Designing a minibinder against a FeoA-like domain

This site asks a binder to handle charge and grease together. Several arginines and a glutamate surround a methionine and a tyrosine, beside a strand with backbone groups available for hydrogen bonding. A partner has to cover the nonpolar parts without stranding the charges away from water. The target is a ferrous iron transporter FeoA-like domain-containing protein from Planctomycetota.

Target sequence: MTSLREIAVGSTAEVELITGSDPTSERLLEMGITPGVHVRVIGVAPLGCPLELEVRGYRLSIRRSDAARVAVFPSVGPRSPRAGSAPLRRPLPR

Starting binder, 79 residues: GRRLVLSSEASLVERDGLPFLRVRVTFLDADGREREVVFELPPAALRYPGDVSVDREGYRFTLVDASPSRLWFEVERLQ

Predicted complex (target, then binder):
């Protein structure tokens, strides 16, 4: 499981789920970090905490420990076609 | 520089089935002219001052204080 904590600065990830059911998870959900939303990691504050995020059109500061609670989908770019397009496709006859 | 401003009005709206606070802020820009911006914040931001900000029209608005009667934003010009 990849978390938002492991996402490089400048990258965007889609939230899969928030782990736990405690006040921390409630705060993350209330602040708009919900399944299906895209979050961009903007930067890290001085001293390495907190993380700065962009979500839903606003900037949000969270602790790195809280970012570890945010599971994100694996990064998949448009090259998935590698598995699905080239080996199995046949060119149209001319 | 940074300066403090008050929100001029706020109301609840819904996005993706979640409530958001729509905020209108009137402030003086770098030229001394009065300007107005509107943006949305999660309502939970009222419980966590300093954690949420919004960039609009070359300025950053950070919610720095929230009480039952008022919202305070720090306004910072972006480079």

All structures here are computed, and each outcome comes from comparing predicted interfaces, with nothing measured. Every round modifies the parent, meaning the best design so far, and is judged against it. Substitutions always refer to the binder.

In the starting model, the binder's fifth strand runs along the target's strand, with backbone hydrogen bonds from Asp51 and Ser53 to target Ser61 and Arg59. Binder Pro42, Val52 and Val54 gather around target Tyr58, and Pro42 and Ala44 touch target Met31. Binder Asp16, Arg47 and Asp51 form salt bridges with target Arg56, Glu30 and Arg27, respectively.

Round 1 makes A45P/D51Q/V54I/R60K, and predicted affinity falls sharply. The variant has no reliable docked position, so its contacts cannot be read. Glutamine removes the charge that binder Asp51 offers target Arg27, proline may strain the binder's helix near target Met31, and isoleucine adds bulk beside target Tyr58. Any of these could contribute.

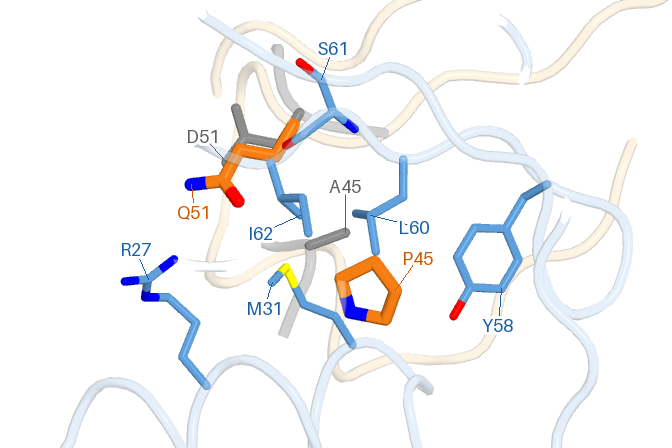
D51Q and A45P near target Arg27, Met31 and Ser61, with old side chains in gray, new ones in orange and target residues in blue. Throughout, dashed lines are the polar contacts of just the one model drawn; a bond that most other predictions lack is treated as absent in the text.

With F20L/E40S/R60E, round 2 gives a much poorer predicted binder. Binder Arg60, on the sixth strand, lies against target Arg59 despite their like charges. Glutamate turns that into a salt bridge but also sits near target Glu52, possibly trading one repulsion for another. Meanwhile, binder Leu20 loses the contact Phe20 makes with target Arg56. A new hydrogen bond from binder Tyr48 to target Glu30 does not rescue the set.

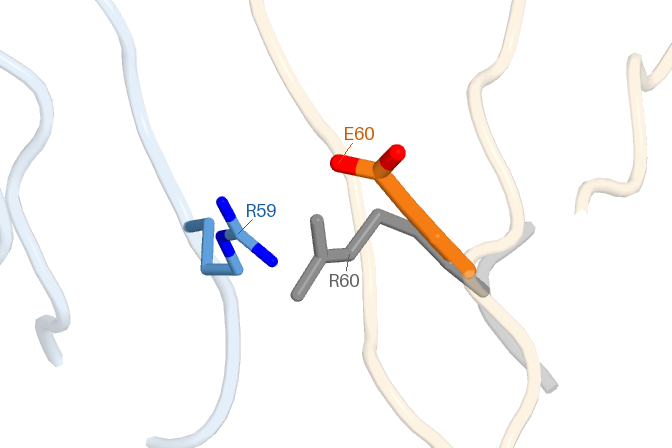
R60E beside target Arg59.

Round 3 tries S11R alone, and predicted affinity is essentially unchanged. Neither side chain at this second-strand position keeps contact with the target, so the parent stays.

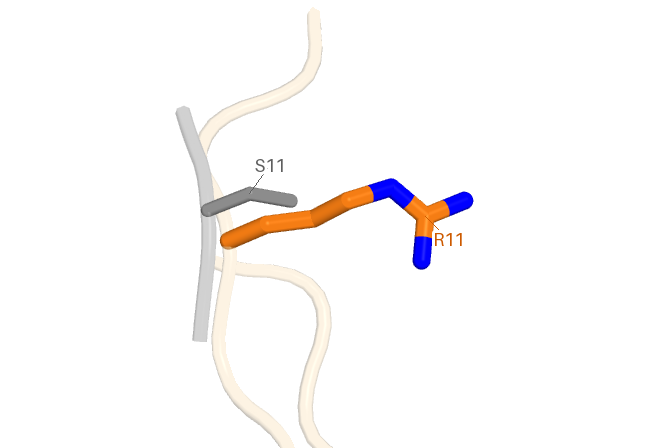
S11R, with no target residue near enough to draw.

In round 4, L18W/E40I/P42V/R60E makes the modelled interaction far weaker, with no trustworthy pose. Binder Leu18 only grazes target Thr34 and Arg56, and tryptophan needs much more room. Valine also replaces the Pro42 ring lying against target Met31 and Tyr58. A poor fit is plausible, though the effects cannot be separated.

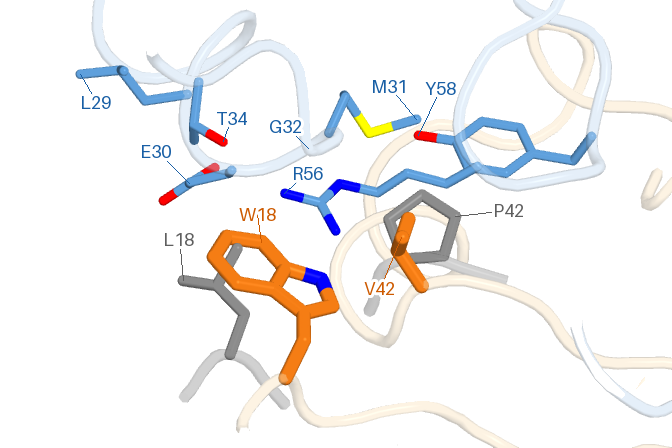
P42V and L18W around target Met31, Thr34, Arg56 and Tyr58.

F20D/D51I/S53I/V54Y, in round 5, lowers predicted affinity greatly and leaves the docking uncertain. Three substitutions fall along the binder segment that pairs with the target's strand. Backbone hydrogen bonds can survive a side-chain change, but a tyrosine replacing the compact Val54 beside target Tyr58 might push the strands apart.

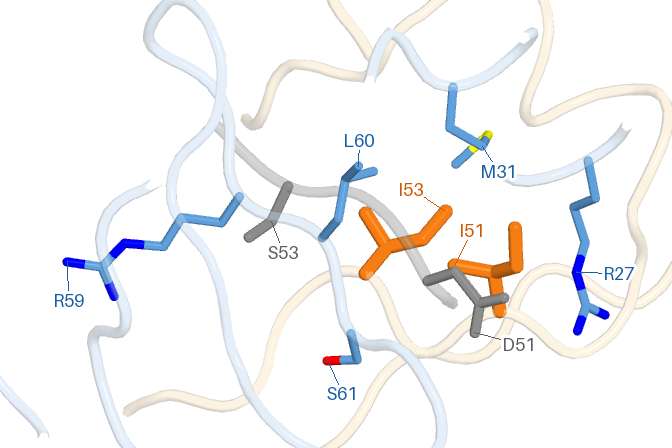
D51I and S53I alongside target Arg27, Arg59, Leu60 and Ser61.

Round 6 brings F20L/P42F/D55E, a far poorer predicted binder that the model cannot place with confidence. Phenylalanine may be too large for the space binder Pro42 fills at target Met31 and Tyr58. Leucine also removes the aromatic face that binder Phe20 presents to target Arg56.

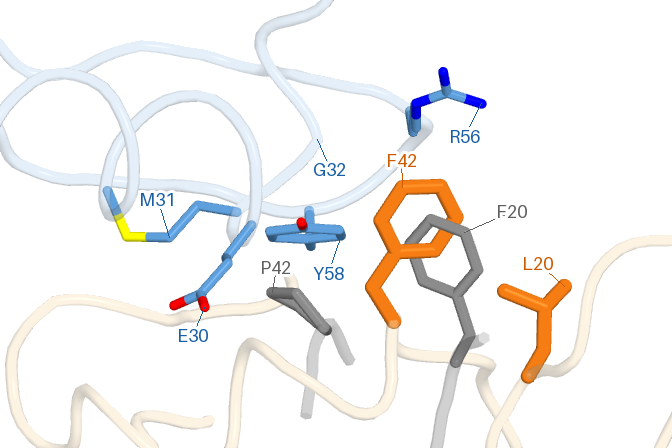
P42F and F20L near target Met31, Arg56 and Tyr58.

For A44S/R47F/V54P/R56Y in round 7, predicted affinity is much lower and no dependable complex emerges. Phenylalanine cannot keep the salt bridge from binder Arg47 to target Glu30, and serine makes the neighbouring Ala44 contact more polar. Proline at binder position 54 lacks a backbone NH and probably distorts the pairing strand.

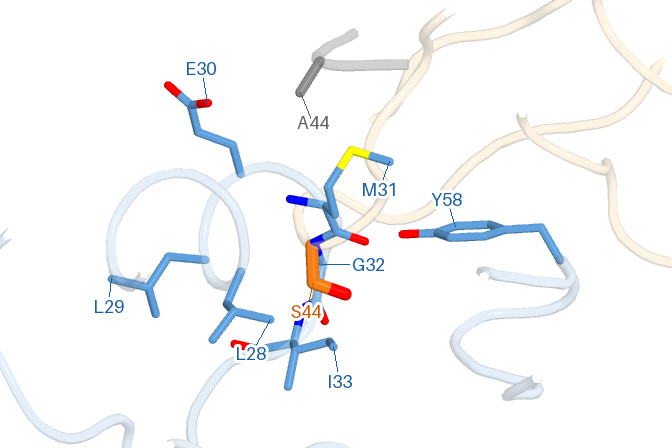
A44S near target Glu30 and Met31, with the variant laid onto the parent's pose.

Round 8 introduces R24P/Y48E/D51L, and the modelled interaction gets stronger. Binder Tyr48 merely rests against target Arg27, whereas Glu48 forms a salt bridge with it. Leu51 gives up the aspartate's bridge to that arginine but keeps the backbone hydrogen bond to target Ser61. The acid has effectively moved along the loop, perhaps to a better angle. Binder position 24 stays off the interface, and no substitution can be credited alone. This becomes the parent.

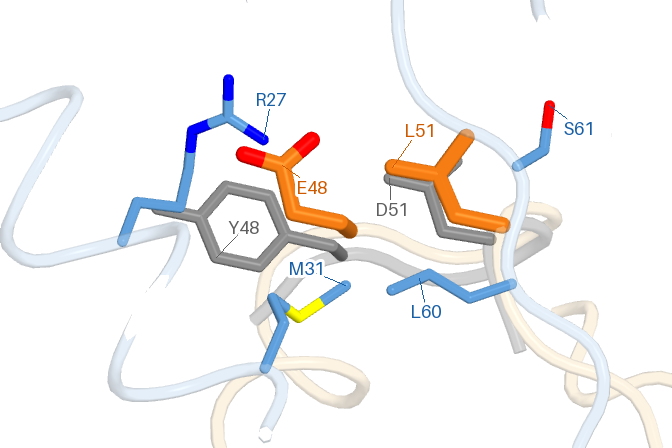
D51L and Y48E near target Arg27, Met31 and Ser61.

Predicted affinity drops steeply in round 9, with F20L/P42W/S53Y/V54S, and the pose becomes unreliable. Tryptophan puts a double ring where binder Pro42 fits, while serine takes away the nonpolar branch that Val54 lays on target Tyr58. Crowding one side of that tyrosine and uncovering another could both be costly.

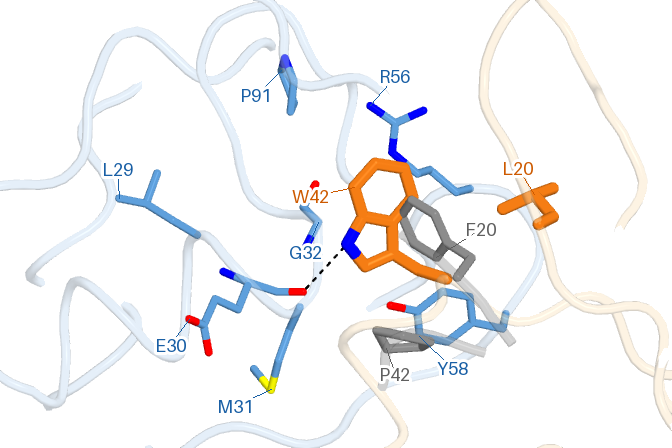
P42W and F20L around target Met31, Arg56 and Tyr58.

Round 10 changes only S8A, yet the result is a much poorer predicted binder. Neither residue at this loop position has a lasting target contact, but the binder shifts its pose. The contacts do not explain why.

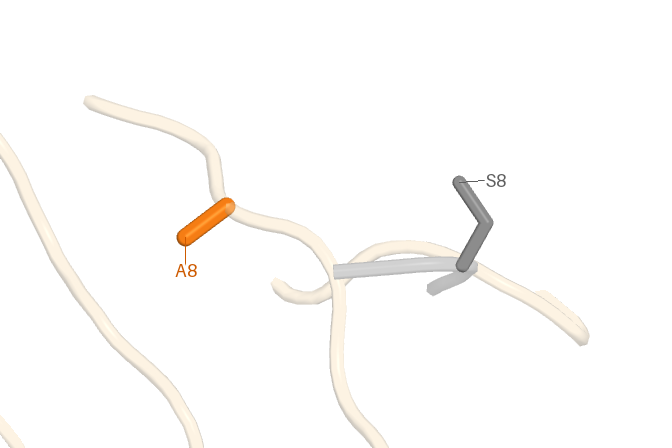
S8A, with the old binder laid onto the new pose and no target residue close enough to draw.

L18K/E40N/V52M follows in round 11, and the modelled interaction weakens greatly, leaving no credible pose. Binder Val52 is a strand-favoring residue against target Tyr58, and the longer, more flexible methionine may support that contact less well. Lysine at binder position 18 also brings positive charge toward target Arg56.

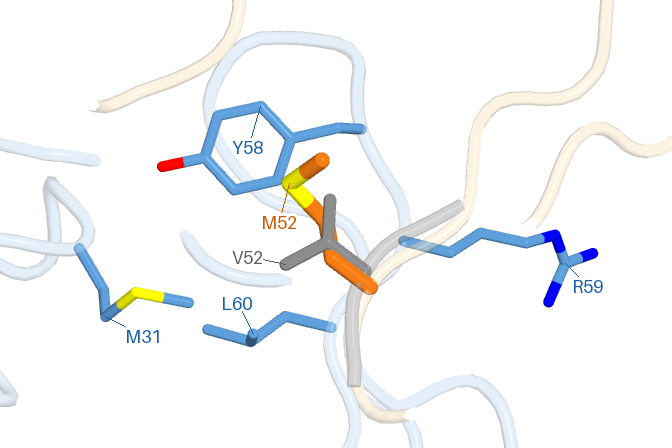
V52M beside target Met31, Tyr58 and Leu60.

Round 12 tests D16A/E40D/D55A/R60F, for which predicted affinity is far lower and the binding position unresolved. In this parent, binder Asp16 pairs with target Arg56 and binder Asp55 with target Arg59. Alanines erase those salt bridges, a likely cost against such an arginine-rich surface.

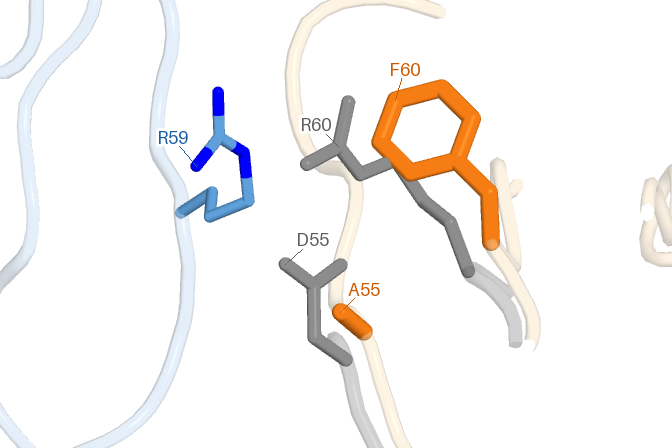
R60F and D55A near target Arg59, with the variant laid onto the parent's pose.

In round 13, D16P/E36S/S53T produces a large decrease in predicted affinity, again without a settled pose. Proline removes the acid facing target Arg56 and constrains the binder's loop. Threonine adds a branch where binder Ser53 hydrogen bonds to the backbone of target Arg59, but its own effect is unknown.

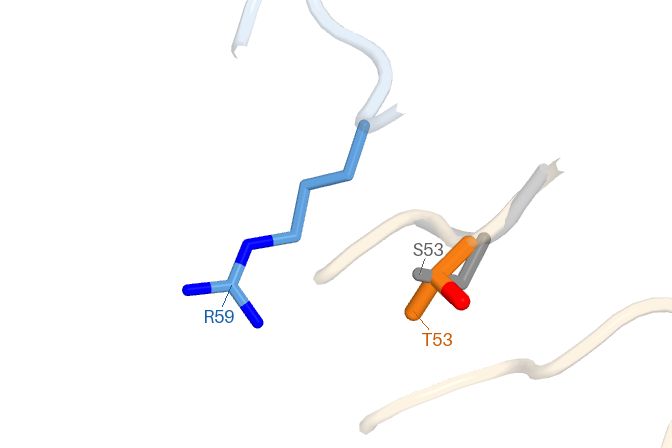
S53T next to target Arg59.

Round 14 combines S7A/S11R/F20M/L41M and yields a better predicted binder. Where binder Phe20 lies on target Arg56, Met20 reaches target Tyr58, which Met41 also brushes. Binder Leu18 takes up contact with target Arg56, although the Asp16 salt bridge is lost. Flexible methionines may wrap the tyrosine more closely. Ala7 and Arg11 stay clear of the target, and S11R made no difference by itself earlier. All four carry forward.

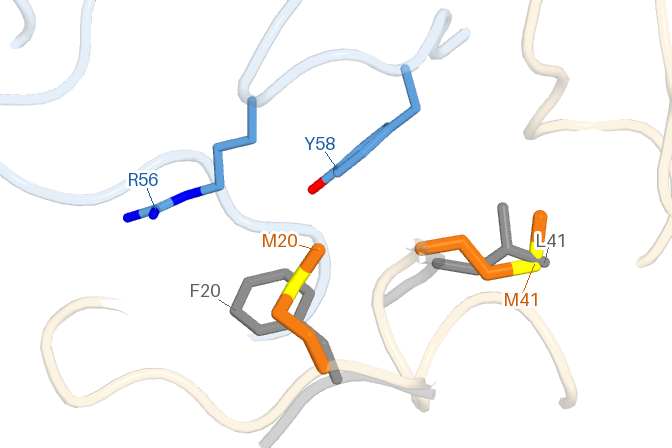
F20M and L41M near target Arg56 and Tyr58.

With M20F/S53L/R60D in round 15, the modelled interaction becomes much weaker. Binder Phe20 returns to target Arg56, the Asp16 bridge reappears, and binder Asp60 pairs with target Arg59. However, target Tyr58 loses its packing from binder positions 20 and 52. The strand pairing also rearranges: binder Leu51 loses its hydrogen bond to target Ser61, and Val52 replaces position 53 in bonding to the backbone of target Arg59. Extra salt bridges apparently cannot make up for that disruption.

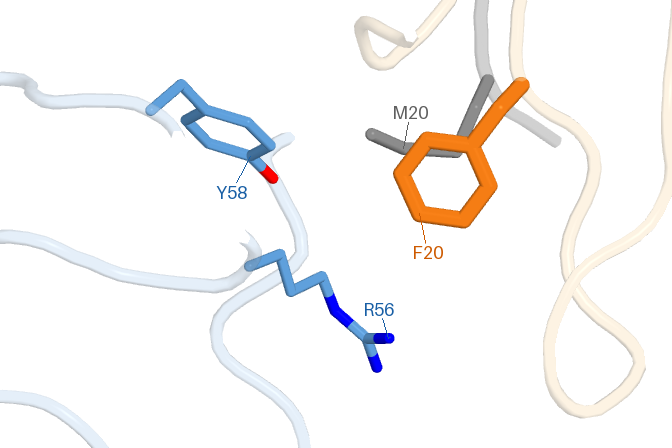
M20F beside target Arg56 and Tyr58.

Round 16 makes the single substitution P43K, and predicted affinity increases. Neither residue at this helix position holds a target contact, so the effect is probably indirect, perhaps through a freer backbone. Binder Asp16 regains its bridge to target Arg56, and Leu18 spreads onto target Glu30 and Gly32. Binder Ala44 leaves target Met31, and Glu48 packs less closely on target Arg27 while keeping the salt bridge. Lys43 joins the parent.

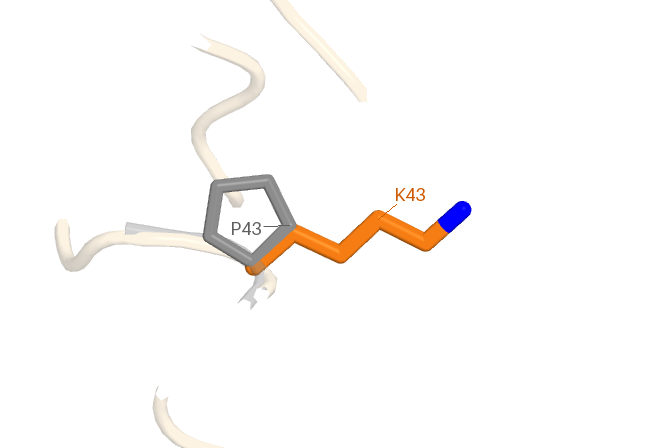
P43K, with no target residue within drawing range.

V25I/T26R/L46A, in round 17, leaves predicted affinity about level. None of these binder positions holds onto the target before or after, and the loss of contact between binder Glu48 and target Met31 has little apparent cost. The parent is kept.

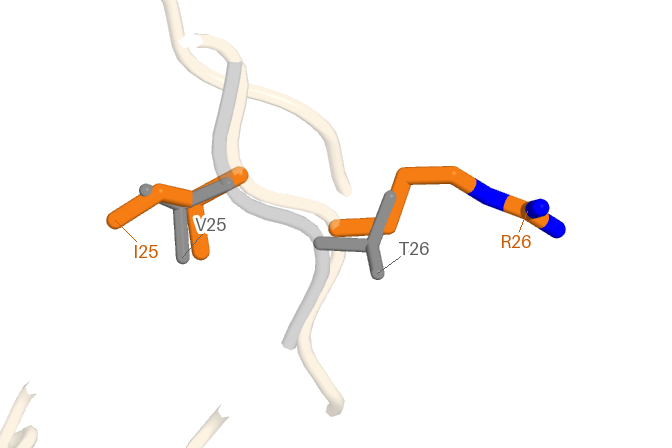
V25I and T26R, with the old binder laid onto the new pose and no target residue near enough to show.

Round 18 isolates P42A, and predicted affinity is lower. Alanine still touches target Met31 and Tyr58, but with less surface and less backbone rigidity than proline. Binder Met41 settles against target Tyr58 and Leu51 against target Ser61, while Met20 loses the tyrosine. The proline ring may help organize this nonpolar cluster.

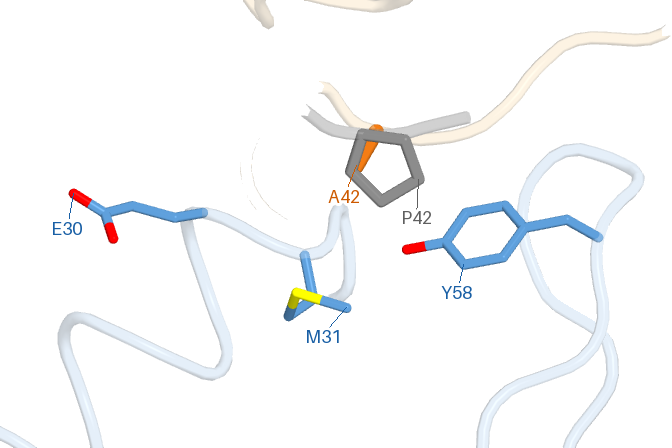
P42A among target Glu30, Met31 and Tyr58.

The best design overall comes from round 16 and carries S7A/S11R/F20M/R24P/L41M/P43K/Y48E/D51L. It is a far better predicted binder than the start, with a confidently modelled interface.

Final binder: GRRLVLASEARLVERDGLPMLRVPVTFLDADGREREVVFEMPKAALREPGLVSVDREGYRFTLVDASPSRLWFEVERLQ

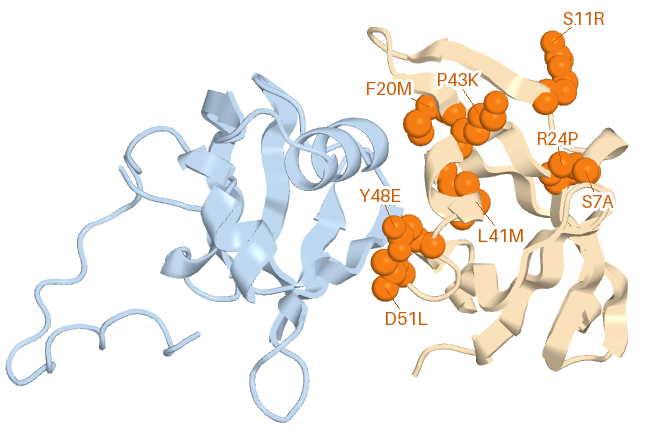
The whole final complex, with the target in pale blue, the binder in pale orange and side chains that differ from the start as orange spheres.

The predictions favor a snug nonpolar cover for target Tyr58 and Met31, built from binder Pro42, Val52, Val54 and a flexible Met20, with Leu18 and Ala44 covering nearby target surface. They also favor intact backbone pairing from binder Leu51 and Ser53 to target Ser61 and Arg59. Around that core, the preferred design puts acids at binder positions 16, 48 and 55 for target Arg56, Arg27 and Arg59, and arginine at 47 for target Glu30. Away from direct contact, the models prefer lysine to proline at binder position 43 and serine to alanine at 8.

The predictions argue against shrinking binder Pro42 and, less directly because those substitutions come in groups, against bulky rings there, changes at binder positions 52 to 54, or removing the acids without replacement. Even the awkward-looking binder Arg60 beside target Arg59 is best left in place on this evidence, since every set that replaces it lowers predicted affinity.